User: The target is an HTH arsR-type domain-containing protein from Rhodobacterales.

Target sequence: MERSKVLASLSALANEDRLDLVRLLVPRGSEGMAAGDIGRALGLSASRLSFHLSVLEQAGLVTSRRVSRNVIYATDLAGIGGAISYLLADCCMDHPEVLACCGASARHALHLVAEGDRSPRLADPGFTDRSVTGRDVTGPES

Starting antibody Fv, numbered sequentially along each chain: VH: QVQLVQSGAEVKKPGASVKVSCKASGYNLYYYAMHWVRQAPGQGLEWMGYILPLLDTIKYNEKFKGKATMTSDTSASTAYMELSSLRSDDTAVYYCARSTSTSLYPLYWGQGTTVTVSS VL: DIVMTQSPSTLSASVGDRVTITCKASQSVDYDLAWYQQKPGKAPKLLISDADSLESGVPSRFSGSGSGTEFTLTISSLQPDDFATYFCQQTYENPSTFGQGTKLEIK

Co-folded model of the target and the binder:
């Protein structure tokens, strides 16, 4: 994934409303959610919502389609996954302590998916835990 | 399949409180809005509000603010609605309902919980 | 609050009849309107969302139309299973509000 595209994606996610917007859409998968209902759920005016959706769409994090009179938005998981993959592989050089955090959280999420919950999950406590191993991060010196 | 099972009927005296539970199965209640709707005897439906755990958001109909308290326990897959300082005009059937996937319309409904307030 | 007014309050009809129920909003709700069916002792059932979108599993004899302040629910050929009370609901603004209901009785 191109570095400039990753930077745009990360910049787009660095906002409370846009992060909540993505969190709202992910479990709805390709079905997505109507723009009007997104605005109501987030407590956003139509103009503020339109701005945030435009930022996310330009960053490749959401897609839209028109269904009758509604515009339906859904997450682009390839876009989100690409940005995360870049951070792990390119920026963090697959550092074992970073990867260990993801492994524990991914294992819990896969267990829940295998039990018939087809919605993606982001919010397990382990997923947000910054200190899985408790070891200090060794800084590079050159 | 999505299913909502509510706690049983309650008979209360004025001034008491009651907590109605709504146990969800077939989906993860963390991700979807759970509405509460009441129906007084022989009356229509009245929207009380919803809770959306994902966003830590609770939206109350202003009429019920201070009367109703909505909470959820994601680990128990259960939403709750507590009514305080009960009066005889709080006598009603109380429903929980999960929203549609793509919008916020109540789609999957619990069986209802009858709360009767009498002296 | 947006007041939703249904008419008629009670409707008597025979199996096979075409029936219409109207819902009038005190101000525009755009197309953010749902229709529900409720049988005695049962929870409401969502029939139609967004004024005219039929929910999955709902018979095609049900249809909705309208926008703004006036909406209709139509049952094209009434079946014995269709007698119930029908409610409209606006979701345009908080608080969401329901109409007072229309009781459909079979003659």
């Amino acid at each position: 994934m191109e570095r400039s595209k990753v930077l745009a994606s990360l910049s787009a996610l660095a906002n409370e409303d846009r992060l909540d917007l993505v969190r709202l859409l992910v479990p709805r998968g390709s079905e997505g959610m109507a723009a009007g209902d997104i605005g109501r759920a987030l407590g956003l005016s139509a103009s503020r919502l339109s701005f945030h959706l435009s930022v996310l769409e330009q960053a490749g994090l959401v897609t839209s389609r028109r269904v009758s009179r509604n515009v339906i938005y859904a997450t682009d998981l390839a876009g989100i996954g690409g940005a995360i993959s870049y951070l792990l592989a390119d920026c963090c050089m697959d550092h074992p302590e970073v990867l260990a955090c993801c492994g524990a959280s991914a294992r819990h999420a896969l267990h829940l998916v295998a039990e018939g919950d087809r919605s993606p999950r982001l919010a397990d406590p382990g997923f947000t835990d910054r200190s899985v191993t408790g070891r200090d991060v060794t800084g590079p010196e050159s | 399949q999505v299913q909502l099972v509510q706690s049983g009927a309650e008979v209360k005296k004025p001034g008491a409180s009651v907590k109605v539970s709504c146990k969800a199965s077939g989906y993860n209640l963390y991700y979807y809005a759970m509405h509460w709707v009441r129906q007084a005897p022989g009356q229509g439906l009245e929207w009380m509000g919803y809770i959306l755990p994902l966003l830590d958001t609770i939206k109350y109909n202003e009429k019920f603010k201070g009367k109703a308290t909505m909470t959820s326990d994601t680990s128990a897959s259960t939403a709750y609605m507590e009514l305080s300082s009960l009066r005889s005009d709080d006598t009603a059937v109380y429903y929980c309902a999960r929203s549609t996937s793509t919008s916020l319309y109540p789609l999957y409904w619990g069986q209802g919980t009858t709360v009767t307030v009498s002296s | 609050d947006i007041v939703m007014t249904q008419s008629p309050s009670t409707l008597s009809a025979s199996v096979g009849d075409r029936v219409t129920i109207t819902c009038k909003a005190s101000q525009s709700v755009d197309y953010d309107l749902a229709w529900y069916q409720q049988k005695p002792g049962k929870a409401p059932k969502l029939l139609i969302s967004d004024a005219d979108s039929l929910e999955s599993g709902v018979p095609s004899r049900f249809s909705g139309s309208g926008s703004g302040t006036e909406f209709t629910l139509t049952i094209s050929s009434l079946q014995p299973d269709d007698f119930a009370t029908y409610f409209c609901q606006q979701t345009y603004e908080n608080p969401s509000t329901f109409g007072q209901g229309t009781k459909l009785e079979i003659k």

All structures and outcomes here are computed predictions, untested by experiment.

What does H:S99M+L:D52Y do, where H: and L: mark the heavy and light chains?

Reply: The modelled interaction gets much weaker. L:D52 forms a salt bridge with R69 (unprefixed residues are the target's), while H:S99 only grazes R28. The variant cannot be placed reliably. Losing the charge pair may contribute, but neither mutation is tested alone.

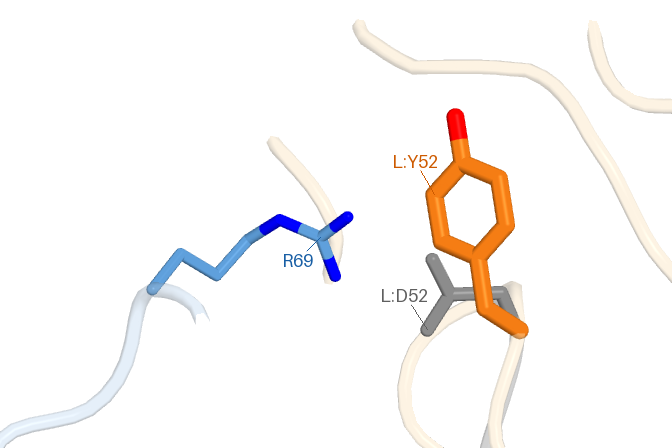
L:D52Y overlaid on the parent pose near R69, with the old side chain gray, the new one orange and the target blue. Only one of the repeated predictions is pictured each time, with dashes for its possible hydrogen bonds; a bond that most other predictions lack is treated as absent in the text.

User: What about H:S103H?

Reply: This strengthens the modelled interaction, and the variant becomes the parent sequence. In CDR-H3, serine rests against D37, whereas histidine reaches both A34 and D37. The binder shifts, and H:L104 gains a backbone hydrogen bond to D37. The larger polar ring probably fills this spot better.

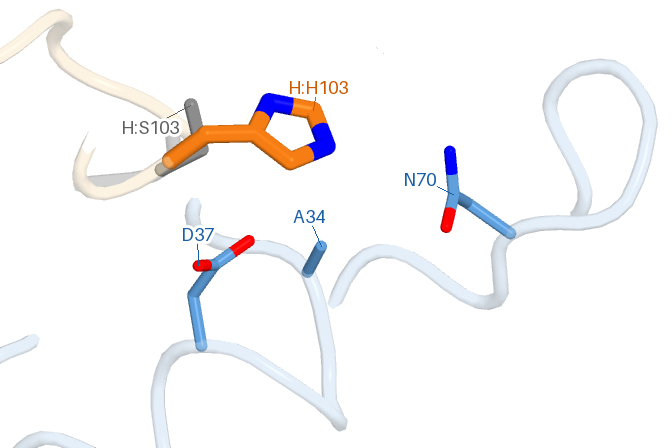
H:S103H beside A34, D37 and N70.

User: And H:T102V, next door?

Reply: The modelled interaction stays about the same, so threonine is kept. Both residues touch E31 and form a backbone-to-backbone hydrogen bond with A34. As the pose shifts, valine trades contact with G32 for M33. The side chains are similar in shape, suggesting the hydroxyl matters little.

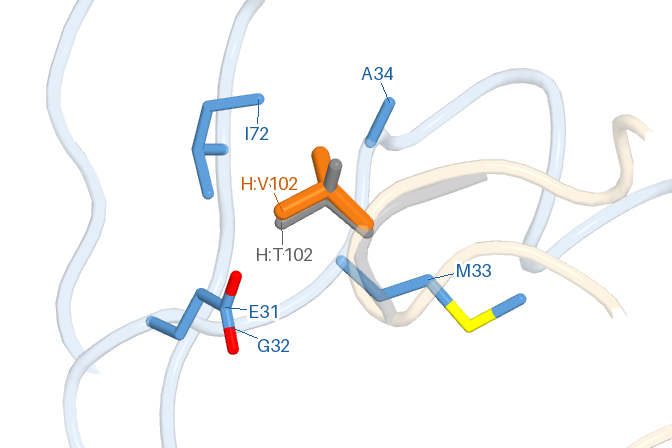
H:T102V among E31, G32, M33, A34 and I72.

User: What happens with H:Y31A in CDR-H1?

Reply: The modelled interaction grows stronger, and the mutation joins the parent sequence. Tyrosine lies against P27 and E141. Alanine gives up E141 but retains P27 and the backbone hydrogen bond to R28. No new contact explains the gain, though a small residue may fit more easily.

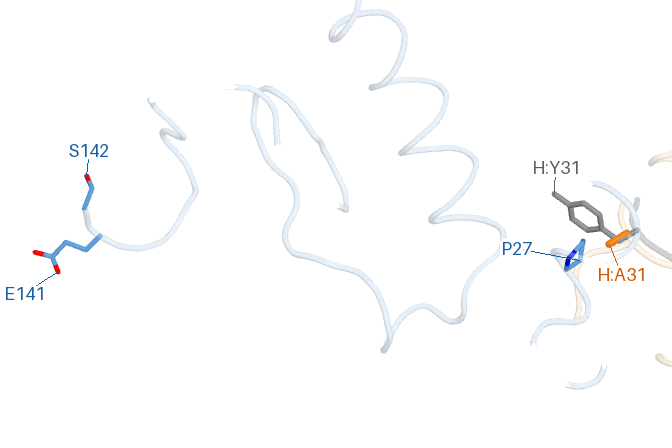
H:Y31A with P27, E141 and S142.

User: How does H:L104I+L:Y31E fare?

Reply: It gives a far weaker modelled interaction. Isoleucine keeps the backbone hydrogen bond to D37 but loses leucine's packing against M33 and D37. In CDR-L1, glutamate preserves tyrosine's contact with R69 and adds a salt bridge, yet the binder moves and L:D50 loses its backbone hydrogen bond to R69. The new charge pair apparently cannot offset these losses, though either mutation could be responsible.

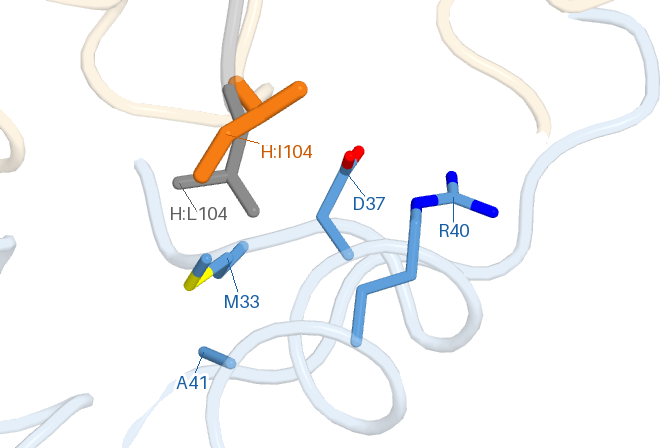
H:L104I near M33, D37, R40 and A41.

User: And H:A31Q+H:L104Y?

Reply: The modelled interaction weakens sharply. In the parent, H:A31 meets P27 and R28, and H:L104 meets M33 and D37. Both replacements are bulkier and might crowd these sites, but there is no dependable structure to check that against.

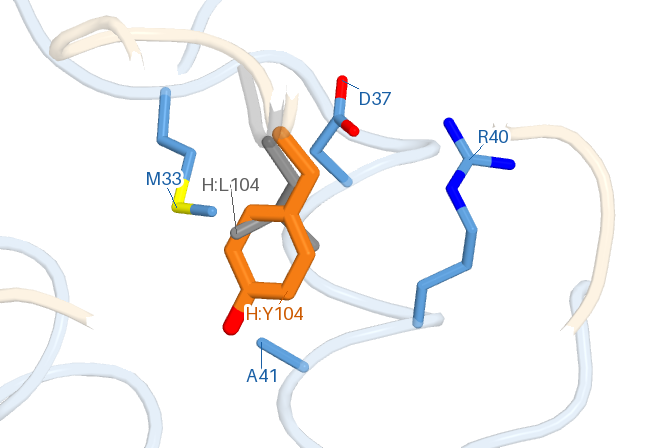
H:L104Y overlaid on the parent pose near M33, D37, R40 and A41.

User: What does H:L54Y do in CDR-H2?

Reply: It makes the modelled interaction much weaker. Tyrosine keeps the backbone hydrogen bond to R23, but leans on P27 where leucine leans on R23. The binder repositions, breaking the H:Y30 hydrogen bond to R23 and the H:L55 contact with A41. New contacts form (H:Y32 with E31, H:L52 with A41, H:T102 with I72) but do not compensate. The ring may be too large here.

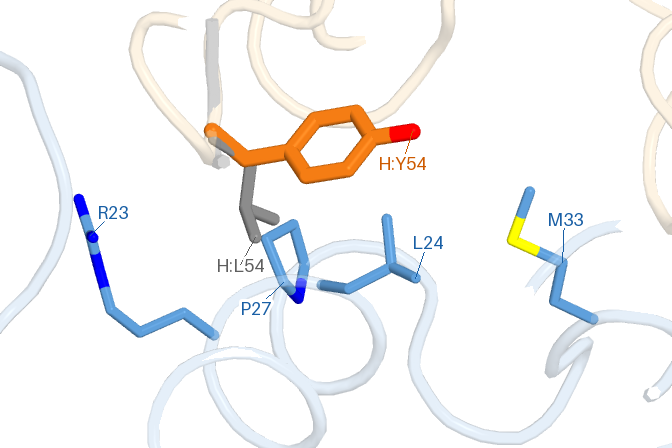
H:L54Y beside R23, L24, P27 and M33.

User: What about H:H103T+H:L104H?

Reply: The modelled interaction becomes far weaker. In the parent, H:H103 touches A34 and D37 and hydrogen-bonds to N70, while H:L104 lies against M33 and D37. No trustworthy pose emerges for the variant. Shortening the first side chain or making the second polar could each be costly.

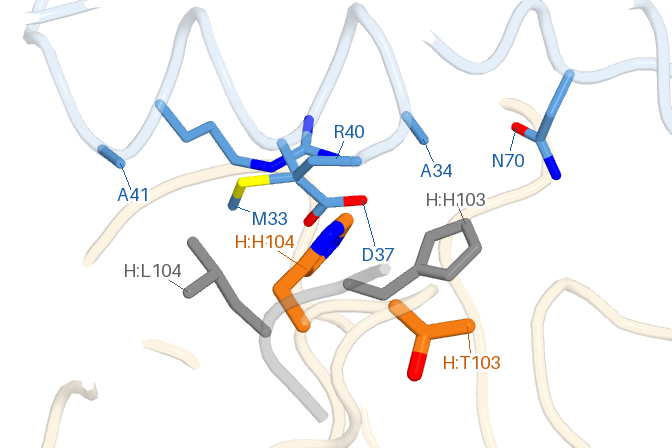
H:H103T+H:L104H overlaid on the parent pose near M33, A34, D37, R40, A41 and N70.

User: How about H:A31E?

Reply: The modelled interaction is weaker. Like alanine, glutamate touches P27 and makes the backbone hydrogen bond to R28, so the contacts do not explain the drop. A preference for a small side chain would fit this result and those with tyrosine and glutamine.

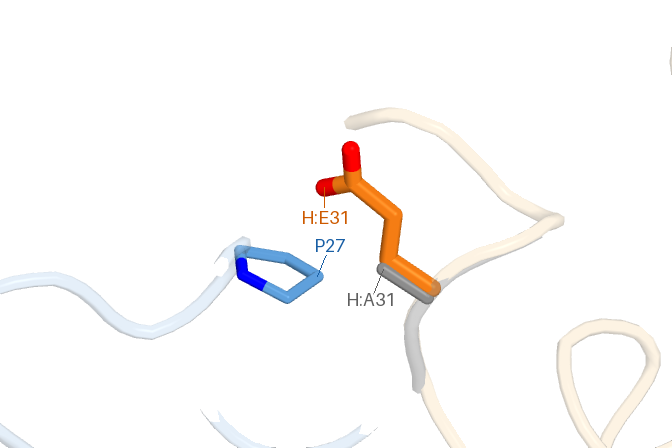
H:A31E next to P27.

User: And H:L55H in CDR-H2?

Reply: A much weaker modelled interaction results. Leucine sits against D20, A41 and L42. Histidine instead contacts D20, R23 and L24, hydrogen-bonding to the backbones of D20 and L24. Despite some gains nearby, H:Y30 loses its hydrogen bond to R23, and H:S101 and H:T102 lose contacts with E31. The nonpolar A41 and L42 probably need a hydrophobic partner.

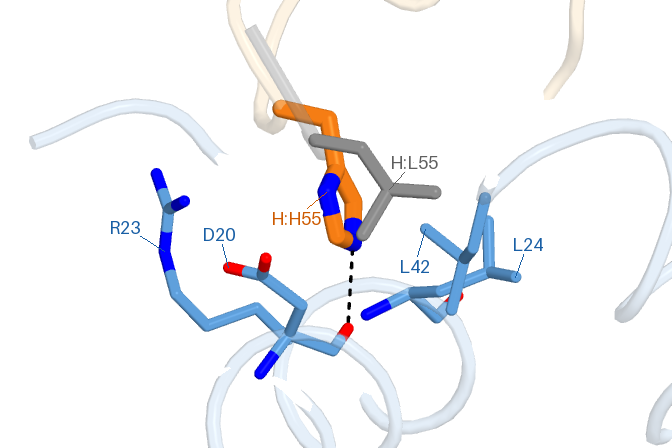
H:L55H among D20, R23, L24 and L42.

User: What comes of H:T102I+L:D32I?

Reply: The modelled interaction weakens greatly. In the parent, H:T102 touches E31 and pairs with the A34 backbone, while L:D32 in CDR-L1 forms a salt bridge with R40. The variant's placement is uncertain. Since valine is tolerated at H:102, the lost charge is the likelier cause, although isoleucine's extra bulk there could also matter.

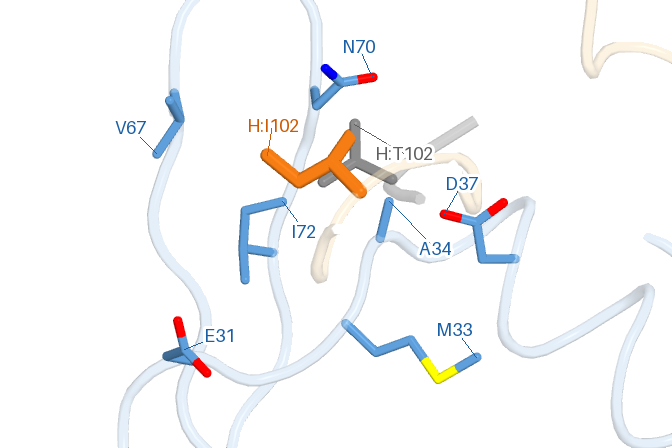
H:T102I with E31, M33, A34, D37, V67, N70 and I72.

User: What about H:L54V+H:T100D?

Reply: The modelled interaction gets stronger, and both mutations enter the parent sequence. Valine keeps leucine's packing and backbone hydrogen bond with R23 and adds L24 and P27. In CDR-H3, H:T100 has no consistent contact, while aspartate just brushes R28. Elsewhere, H:L55 gains L24, H:Y32 hydrogen-bonds to E31, and H:Y30 exchanges its bond to R23 for contact with P27. Compact valine may seat the loop better, and aspartate may complement the arginine's charge, but their contributions cannot be separated.

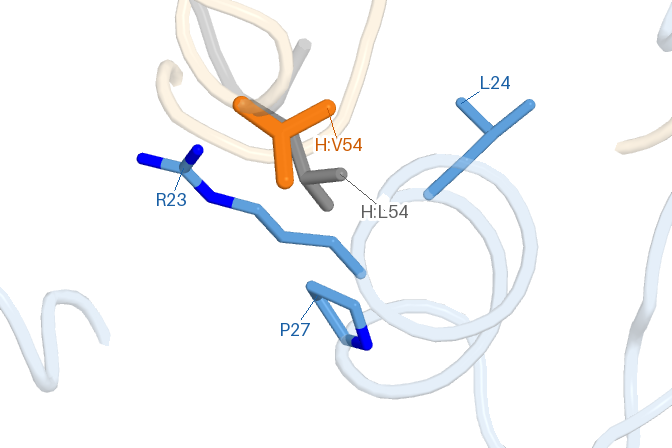
H:L54V beside R23, L24 and P27.

User: How does H:Y50F+H:S101P do?

Reply: It weakens the modelled interaction. In CDR-H2, tyrosine skims R40 and A41, whereas phenylalanine makes no lasting contact. In CDR-H3, proline keeps the backbone hydrogen bond to R28 but loses serine's hydrogen bond and packing with E31. Each mutation removes a hydroxyl, and either loss might matter.

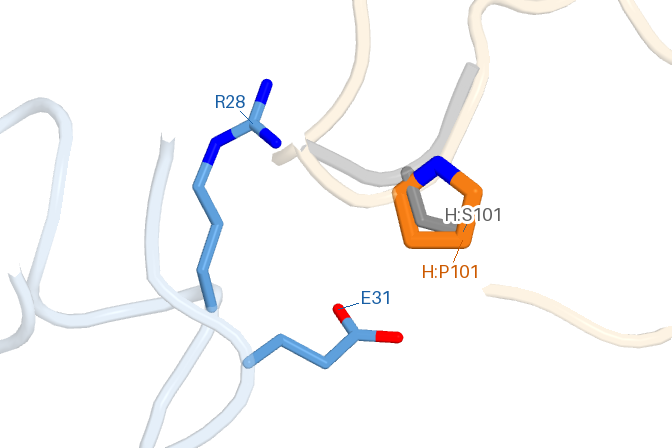
H:S101P near R28 and E31.

User: And H:S101P+H:T102V?

Reply: The modelled interaction is essentially unchanged, so the parent sequence stays. Proline again lacks the hydrogen bond to E31, but here still touches it and keeps the backbone bond to R28. Valine retains threonine's contacts with E31, I72 and the A34 backbone, and adds M33. Proline can therefore be tolerated, which hints that H:Y50F hurts the previous variant, unless valine compensates here.

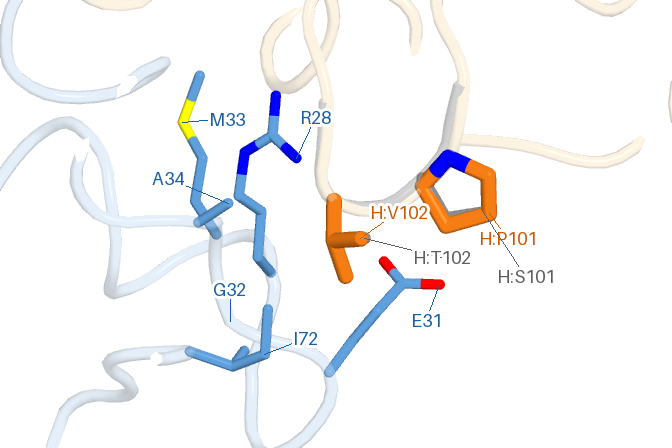
H:S101P+H:T102V with R28, E31, G32, M33, A34 and I72.

User: Which design is best overall?

Reply: The one carrying H:Y31A+H:L54V+H:T100D+H:S103H. Its modelled interaction is much stronger than the starting antibody's, and its interface is predicted with moderate confidence.

Final sequence: VH: QVQLVQSGAEVKKPGASVKVSCKASGYNLYAYAMHWVRQAPGQGLEWMGYILPVLDTIKYNEKFKGKATMTSDTSASTAYMELSSLRSDDTAVYYCARSDSTHLYPLYWGQGTTVTVSS VL: DIVMTQSPSTLSASVGDRVTITCKASQSVDYDLAWYQQKPGKAPKLLISDADSLESGVPSRFSGSGSGTEFTLTISSLQPDDFATYFCQQTYENPSTFGQGTKLEIK

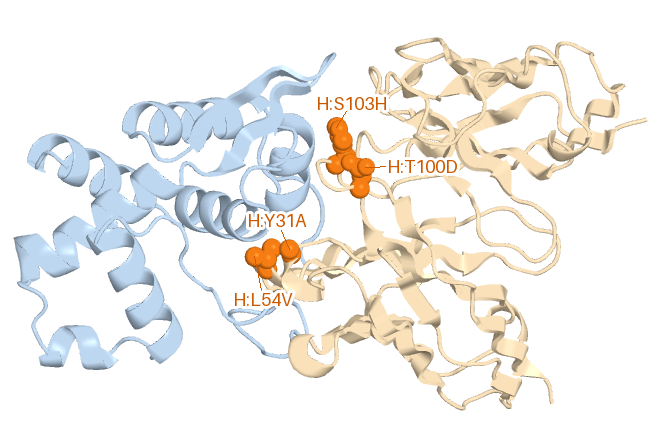
The final complex, with the target pale blue, the binder pale orange and the side chains that differ from the start as orange spheres.

User: What does this target want from a binder?

Reply: The predictions favor heavy-chain loops anchored by backbone hydrogen bonds to R23, R28, A34 and D37. They prefer a small residue at H:31 against P27, and compact valine at H:54, tested only together with aspartate at H:100. Histidine suits H:103 beside A34, D37 and N70. Leucine appears to suit H:55 by A41 and L42, and H:104 by M33, while H:102 accepts threonine or valine.

On the light chain, the favored design keeps acidic L:D32 and L:D52 opposite R40 and R69. CDR-H2 and the heavy-chain framework also meet the target's R130 to R135 loop, though no mutation probes those contacts.

The predictions argue against tyrosine or glutamate at H:31, tyrosine at H:54 and histidine at H:55. Replacing H:L104, H:Y50 or either salt-bridging aspartate also looks risky, although that evidence comes only from paired mutations.